# Editing a helical minibinder against a DUF4376 protein

Our target is a DUF4376 domain-containing protein from Candidatus Adamsella sp. Its site is mostly helical, with a hydrophobic surface bordered by charged side chains and a loop carrying a phenylalanine.

Here is the target: MTVYAKITDNQLQCYADWAFDEHNKVYNNLTYYDDTSKYAVVDGELTDITTTAEYQQQQFEQAKAKKLLENKQALEQKESLTTSFGVVKVNTPIGRVDVMVTGFLNLVSITKTNLPAGSFRTYTDGQEVSSPEMTPEQVGAFYLEIFNKLNTLDKTYKQYEAAINSASTQSELDSIEIDYSAI

And here is our 63-residue starting minibinder: SQPEEILDVLASYFERQVDGLTKKEDLEELIESAEKIISLSKDPDIRSRAERLREKAREGLSQ

Modelled complex:
């Protein structure tokens, strides 16, 4: 592969895989990339750096950061971040409902020892709806389902994060499959 | 205990949210939520995290 470059003052000005008028360097055994970050100018010469340990480590760290972002985005799909703090969709004794996490925090403040009978704010299709009146037992089950969902999401997220951060090779990183579909 | 475990999970949830909050009412709600966690938790680590959440939300209101 032939690469043509213009290099001035130890800096790459432009380059192409055809002989443009301004070129002052020709490299007959250089791979062409449409990505300038794959080259360095070393002693006035265009150098492919993709096989260097430094470049490969940088690419690996970028792949880790991308996978961490993928994990965060997958979690956000489950936590429904479309309004204020968002809502969590939960299967409960009164059906499948969306619960605002800040509303659950209010429930935590009143339910340390014995749960009252009551109705709770839920959401259906983005509209606030009071739940039916629930017995203390039904309130306890409602509370537990919300907590289990949030806790499972949090623990799963942290487990993926730890696995990604512990990966030392691209193969190890690629083996991590981020999957929240069963939660 | 279950109460502290729940507060830990809620703190983690809010920690993931805080840097994305820009609306005044969202920042104010986070402050209220953090204050509730501080009042309910006996765990100094959880209280410290909630204090940091409150500080970040107050800084956001100043922007």
């Amino acid at each position: 592969m032939t690469v043509y470059a213009k290099i001035t003052d130890n800096q790459l000005q432009c380059y192409a895989d055809w002989a443009f008028d301004e070129h002052n360097k020709v490299y007959n055994n250089l791979t062409y990339y449409d990505d300038t970050s794959k080259y360095a100018v070393v002693d006035g010469e265009l150098t492919d750096i993709t096989t260097t340990a430094e470049y490969q480590q940088q690419q690996f760290e970028q792949a880790k950061a991308k996978k961490l972002l993928e994990n965060k985005q997958a979690l956000e799909q489950k936590e429904s971040l479309t309004t204020s703090f968002g809502v969590v969709k939960v299967n409960t004794p009164i059906g499948r409902v969306d619960v605002m996490v800040t509303g659950f925090l209010n429930l935590v403040s009143i339910t340390k020892t014995n749960l009252p009978a009551g109705s709770f704010r839920t959401y259906t299709d983005g509209q606030e709806v009071s739940s039916p009146e629930m017995t203390p037992e039904q309130v306890g089950a409602f509370y537990l389902e919300i907590f289990n969902k949030l806790n499972t999401l949090d623990k799963t997220y942290k487990q993926y994060e730890a696995a990604i951060n512990s990966a030392s090779t691209q193969s190890e990183l690629d083996s991590i499959e981020i999957d929240y579909s069963a939660i | 205990s279950q109460p502290e475990e729940i507060l830990d999970v809620l703190a983690s949830y809010f920690e993931r949210q805080v840097d994305g909050l820009t609306k005044k009412e969202d920042l104010e709600e986070l402050i209220e939520s953090a204050e509730k966690i501080i009042s309910l938790s006996k765990d100094p680590d959880i209280r410290s995290r909630a204090e940091r959440l409150r500080e970040k939300a107050r800084e956001g209101l100043s922007q």

Every structure and outcome we discuss is computed, and none comes from a binding experiment.

The binder's first helix runs from target Phe147 toward Glu79, while its second lies against target Phe85 and Leu105. Residues numbered above 63 always belong to the target. We compare each mutant with the parent sequence, meaning the best design so far.

## 1. Glu29Lys

Glu29Lys, in the second helix, is predicted to improve binding. Both side chains rest against target Phe85 and Thr102, so the contacts don't explain the gain, although the reversed charge may suit the surroundings. We carry Lys29 forward.

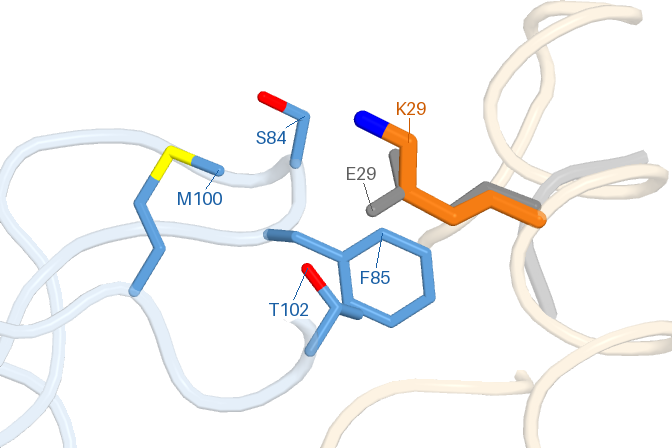
Glu29Lys near target Phe85 and Thr102, with the old side chain gray, the new one orange and target residues blue. Throughout, dashed lines are the polar contacts of just the one model drawn; the discussion ignores those that don't recur across predictions.

## 2. Asp8Glu/Gly20Arg

The first-helix pair Asp8Glu/Gly20Arg is computed to be unfavorable. Arg20 forms a new salt bridge with target Glu76, and Glu8 forms one with Lys158. But the longer acid also approaches target Asp154, where repulsion may offset those gains.

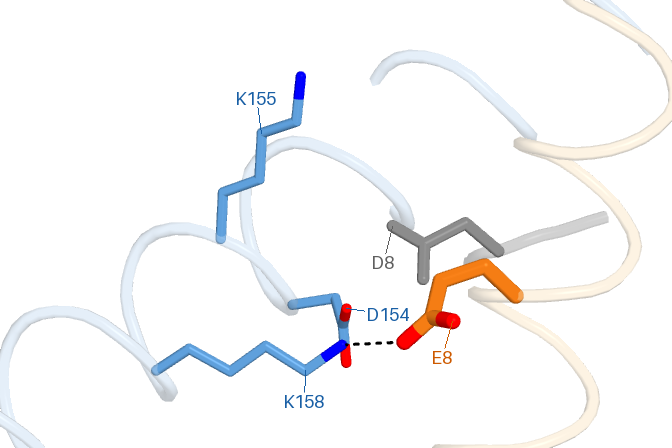
Asp8Glu with target Asp154, Lys155 and Lys158.

## 3. Leu21Met/Lys29Val

Leu21Met/Lys29Val leaves predicted binding about the same. In the binder's loop, methionine takes over leucine's contact with target Phe85, while Val29 keeps Phe85 but lets go of Thr102. This patch seems to tolerate some variety, and the parent sequence stays.

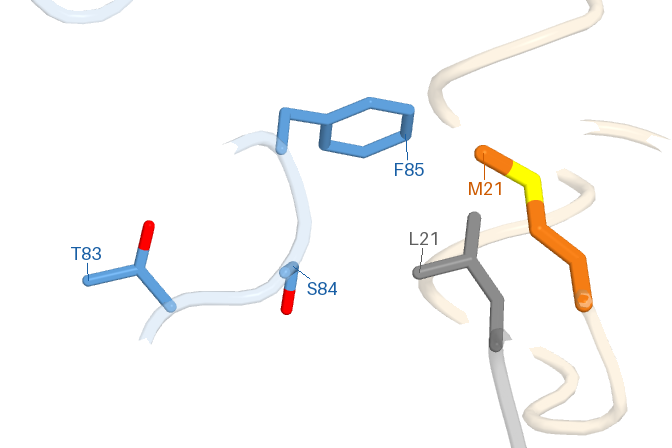
Leu21Met beside target Thr83, Ser84 and Phe85.

## 4. Gln17Asp

By the score, Gln17Asp is roughly level with the parent sequence. This first-helix glutamine only grazes target Glu79 and Ser84. Aspartate meets Leu81 but sits near the like-charged Glu76, so gain and cost may cancel. We keep glutamine.

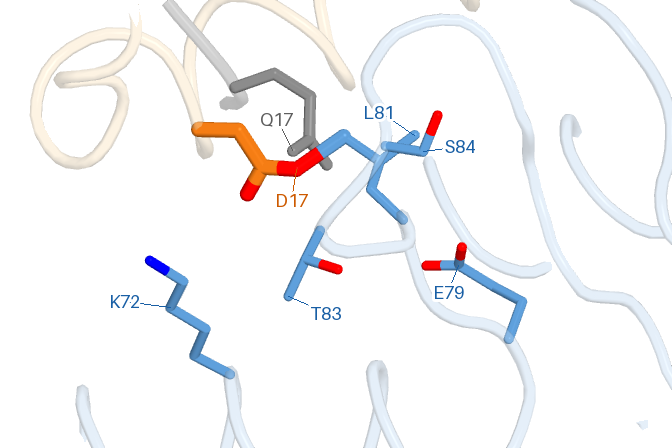
Gln17Asp with target Glu79, Leu81 and Ser84.

## 5. Glu5Leu

Early in the first helix, Glu5Leu is predicted to impair binding. Leucine retains the contact with target Phe147 and adds Asn151. Elsewhere, however, binder Tyr13 loses Glu79 and Lys29 loses Thr102, which may outweigh the extra packing.

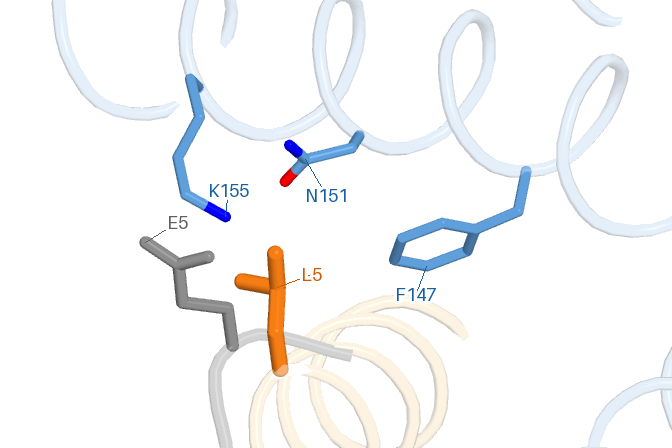
Glu5Leu near target Phe147, Asn151 and Lys155.

## 6. Pro3Leu/Gly20Arg

Pro3Leu/Gly20Arg, at opposite ends of the first helix, is superior by the score. Neither original residue holds a steady target contact. Now Leu3 brushes target Val108, while Arg20 lies along Leu81 and hydrogen-bonds to the Ser84 backbone.

Arginine suits such a loop, offering a long stem for packing and a tip that donates hydrogen bonds. Still, it also appears in the unfavorable mutant 2, with different contacts, so we cannot credit either edit alone. Both join Lys29 in the parent sequence.

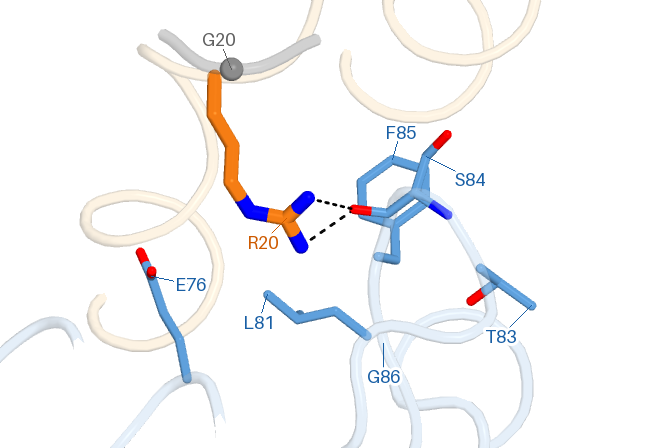
Gly20Arg with target Glu76, Leu81, Ser84 and Phe85.

## 7. Leu7Lys

Leu7Lys is computed to be strongly unfavorable. This first-helix leucine only skims target Leu105, and lysine only skims Val108, yet the binder shifts and Arg20 loses its bond to Ser84. Perhaps leucine supports the binder's own packing in a way a charged residue cannot.

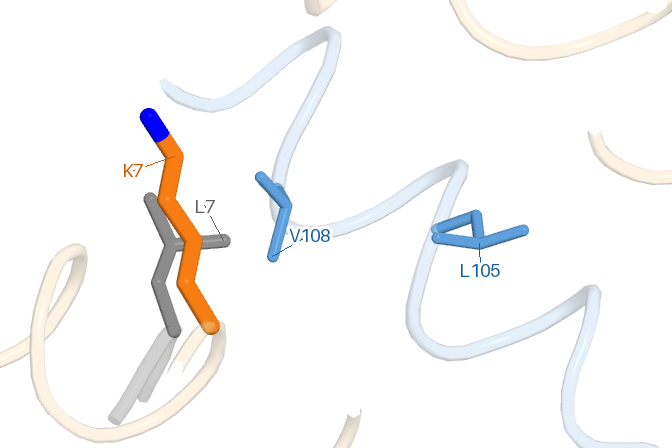
Leu7Lys beside target Leu105 and Val108.

## 8. Leu10Phe/Arg20Gly

Leu10Phe/Arg20Gly is inferior by the score. In the middle of the first helix, phenylalanine keeps leucine's contact with target Leu105 and adds Val101, Phe104 and Val108. Glycine, meanwhile, gives up Leu81 and Ser84. Losing the loop may cost more than the ring gains, or the ring itself may fit poorly.

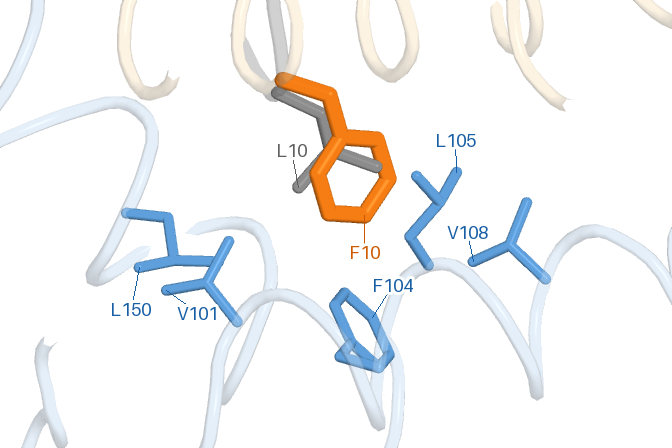
Leu10Phe among target Val101, Phe104, Leu105 and Val108.

## 9. Arg16Met/Leu30Phe

Arg16Met/Leu30Phe is predicted to impair binding severely. From the first helix, Arg16 forms salt bridges with target Glu79 and Asp154 and leans on Leu75 and Tyr157. Neutral methionine loses all of these and meets Pro136 as the binder moves. In the second helix, Phe30 loses leucine's faint touch on Phe85. The missing charge pairs are a plausible cause, though neither edit is isolated.

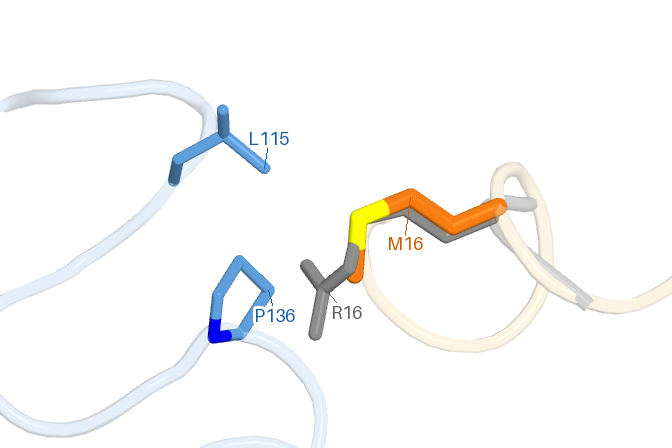
Arg16Met near target Leu115 and Pro136, with the old binder laid onto the new pose.

## 10. Leu7Ala/Phe14Tyr

With Leu7Ala/Phe14Tyr, both in the first helix, the mutant is far inferior by the score. Ala7 makes no lasting target contact. Tyr14 keeps target Phe85 but trades Thr102 and Leu105 for Val101, and binder Arg20 and Asp26 lose their hydrogen bonds to Ser84. The hydroxyl may sit badly in this largely hydrophobic patch, or removing Leu7 may again be costly.

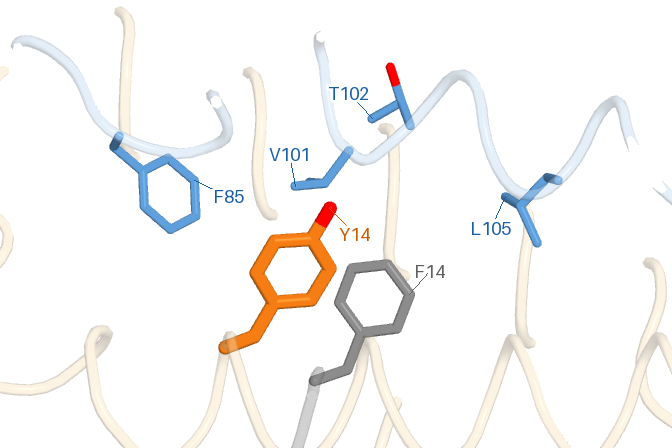
Phe14Tyr with target Phe85, Val101, Thr102 and Leu105.

## 11. Val9Gln/Ser33Met

Val9Gln/Ser33Met is computed to be highly unfavorable. In the first helix, Val9 nestles among target Phe147, Leu150 and Asn151. Glutamine drops Leu150 and hydrogen-bonds to Asn148 and Asn151. In the second helix, Met33 presses on Thr102 and Leu105, which serine hardly reaches. The binder shifts and Ser12 loses its bond to Lys158, suggesting that the new contacts come at the expense of the overall fit.

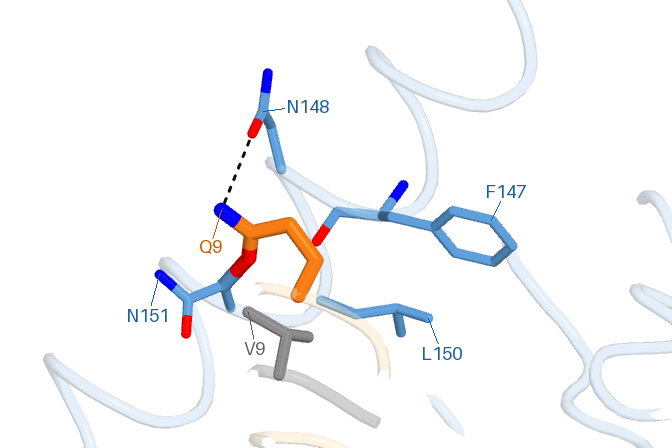
Val9Gln among target Phe147, Asn148, Leu150 and Asn151.

## 12. Val9Trp/Ser12Arg

Next, Val9Trp/Ser12Arg is predicted to impair binding. Tryptophan reaches further than valine, out to target Val101 and Phe104, but binder Phe14 loses Thr102 and Leu105. One turn along, Arg12 replaces a hydrogen bond to target Lys158 with a meeting of positive charges. Bulk, repulsion or both could be responsible.

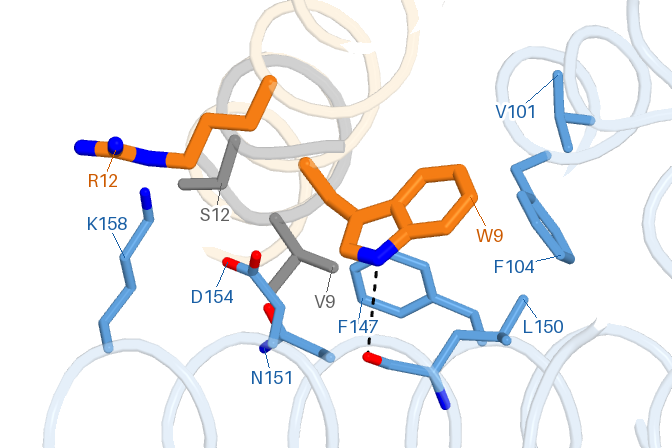
Val9Trp/Ser12Arg with target Phe104, Phe147, Leu150 and Lys158.

## 13. Gln17Glu/Lys36Arg

By the score, Gln17Glu/Lys36Arg is inferior. In the current parent sequence, Gln17 hydrogen-bonds to target Glu79, and glutamate lacks the donor to do so. In the second helix, Arg36 stays against Leu105 but loses lysine's bond to Asn106. Each modest edit thus removes a hydrogen bond, which may explain the result.

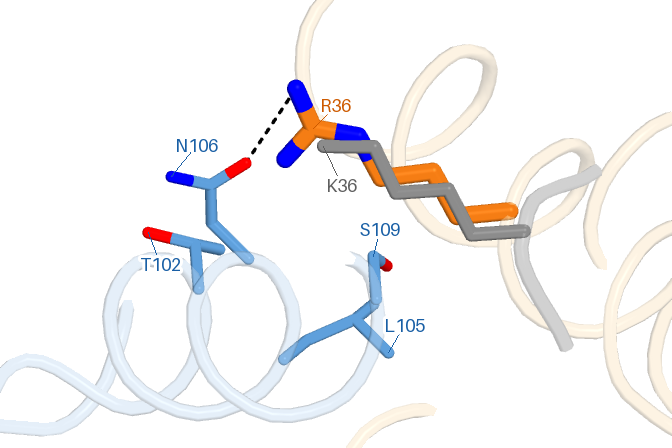
Lys36Arg beside target Leu105 and Asn106.

## 14. Lys29Val/Ile37Ala

Lys29Val/Ile37Ala is predicted to impair binding greatly. Both second-helix positions disengage as the binder moves, with residue 29 leaving target Phe85 and Thr102 and residue 37 leaving Leu105. Since mutant 3 tolerates Val29, we might suspect the small alanine, although the accompanying edits differ.

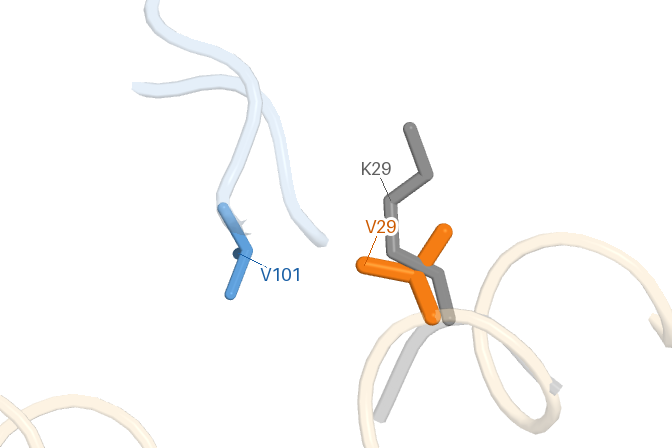
Lys29Val near target Val101, with the old binder laid onto the new pose.

## 15. Ile37Phe/Leu40Met

The second-helix pair Ile37Phe/Leu40Met is computed to be very unfavorable. Phe37 loses isoleucine's contact with target Leu105, while Met40 meets Leu105 in place of Ser109 and Lys112. Binder Phe14 also loses Thr102 and Leu105. Both replacements are hydrophobic, so shape probably matters here.

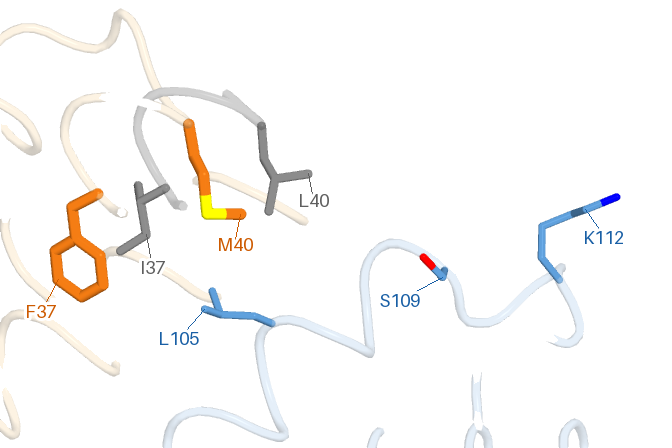
Ile37Phe/Leu40Met with target Leu105, Ser109 and Lys112.

## What this target wants

Our best design is mutant 6, which carries Pro3Leu/Gly20Arg/Glu29Lys. It is far superior to the start by the score, and its interface is predicted with confidence.

Here is its sequence: SQLEEILDVLASYFERQVDRLTKKEDLEKLIESAEKIISLSKDPDIRSRAERLREKAREGLSQ

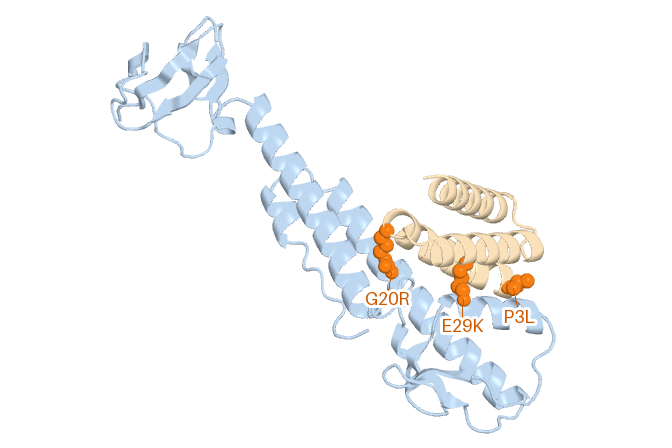
The final complex, with the target pale blue, the binder pale orange and the Pro3Leu/Gly20Arg/Glu29Lys side chains as orange spheres.

The predictions favor a closely fitted hydrophobic center: binder Ile6 and a compact Val9 against target Phe147, Phe14 against Phe85, and Leu10 and Ile37 against Leu105. Leucine appears worth keeping at position 40, and at position 7 despite its light contact.

Around that center, they favor matched polar partners, with binder Arg16 between target Glu79 and Asp154, and hydrogen bonds from Ser12 to Lys158, Gln17 to Glu79 and Lys36 to Asn106. They prefer lysine to glutamate at position 29, and favor Arg20 on the target's loop when paired with Leu3.

They discourage a lysine at position 7 and, on evidence from paired edits, like charges beside target Asp154 or Lys158, removing Arg16, and reshaping positions 9, 14 or 37. Extra contact at one position is often predicted to be a poor trade when established contacts give way elsewhere.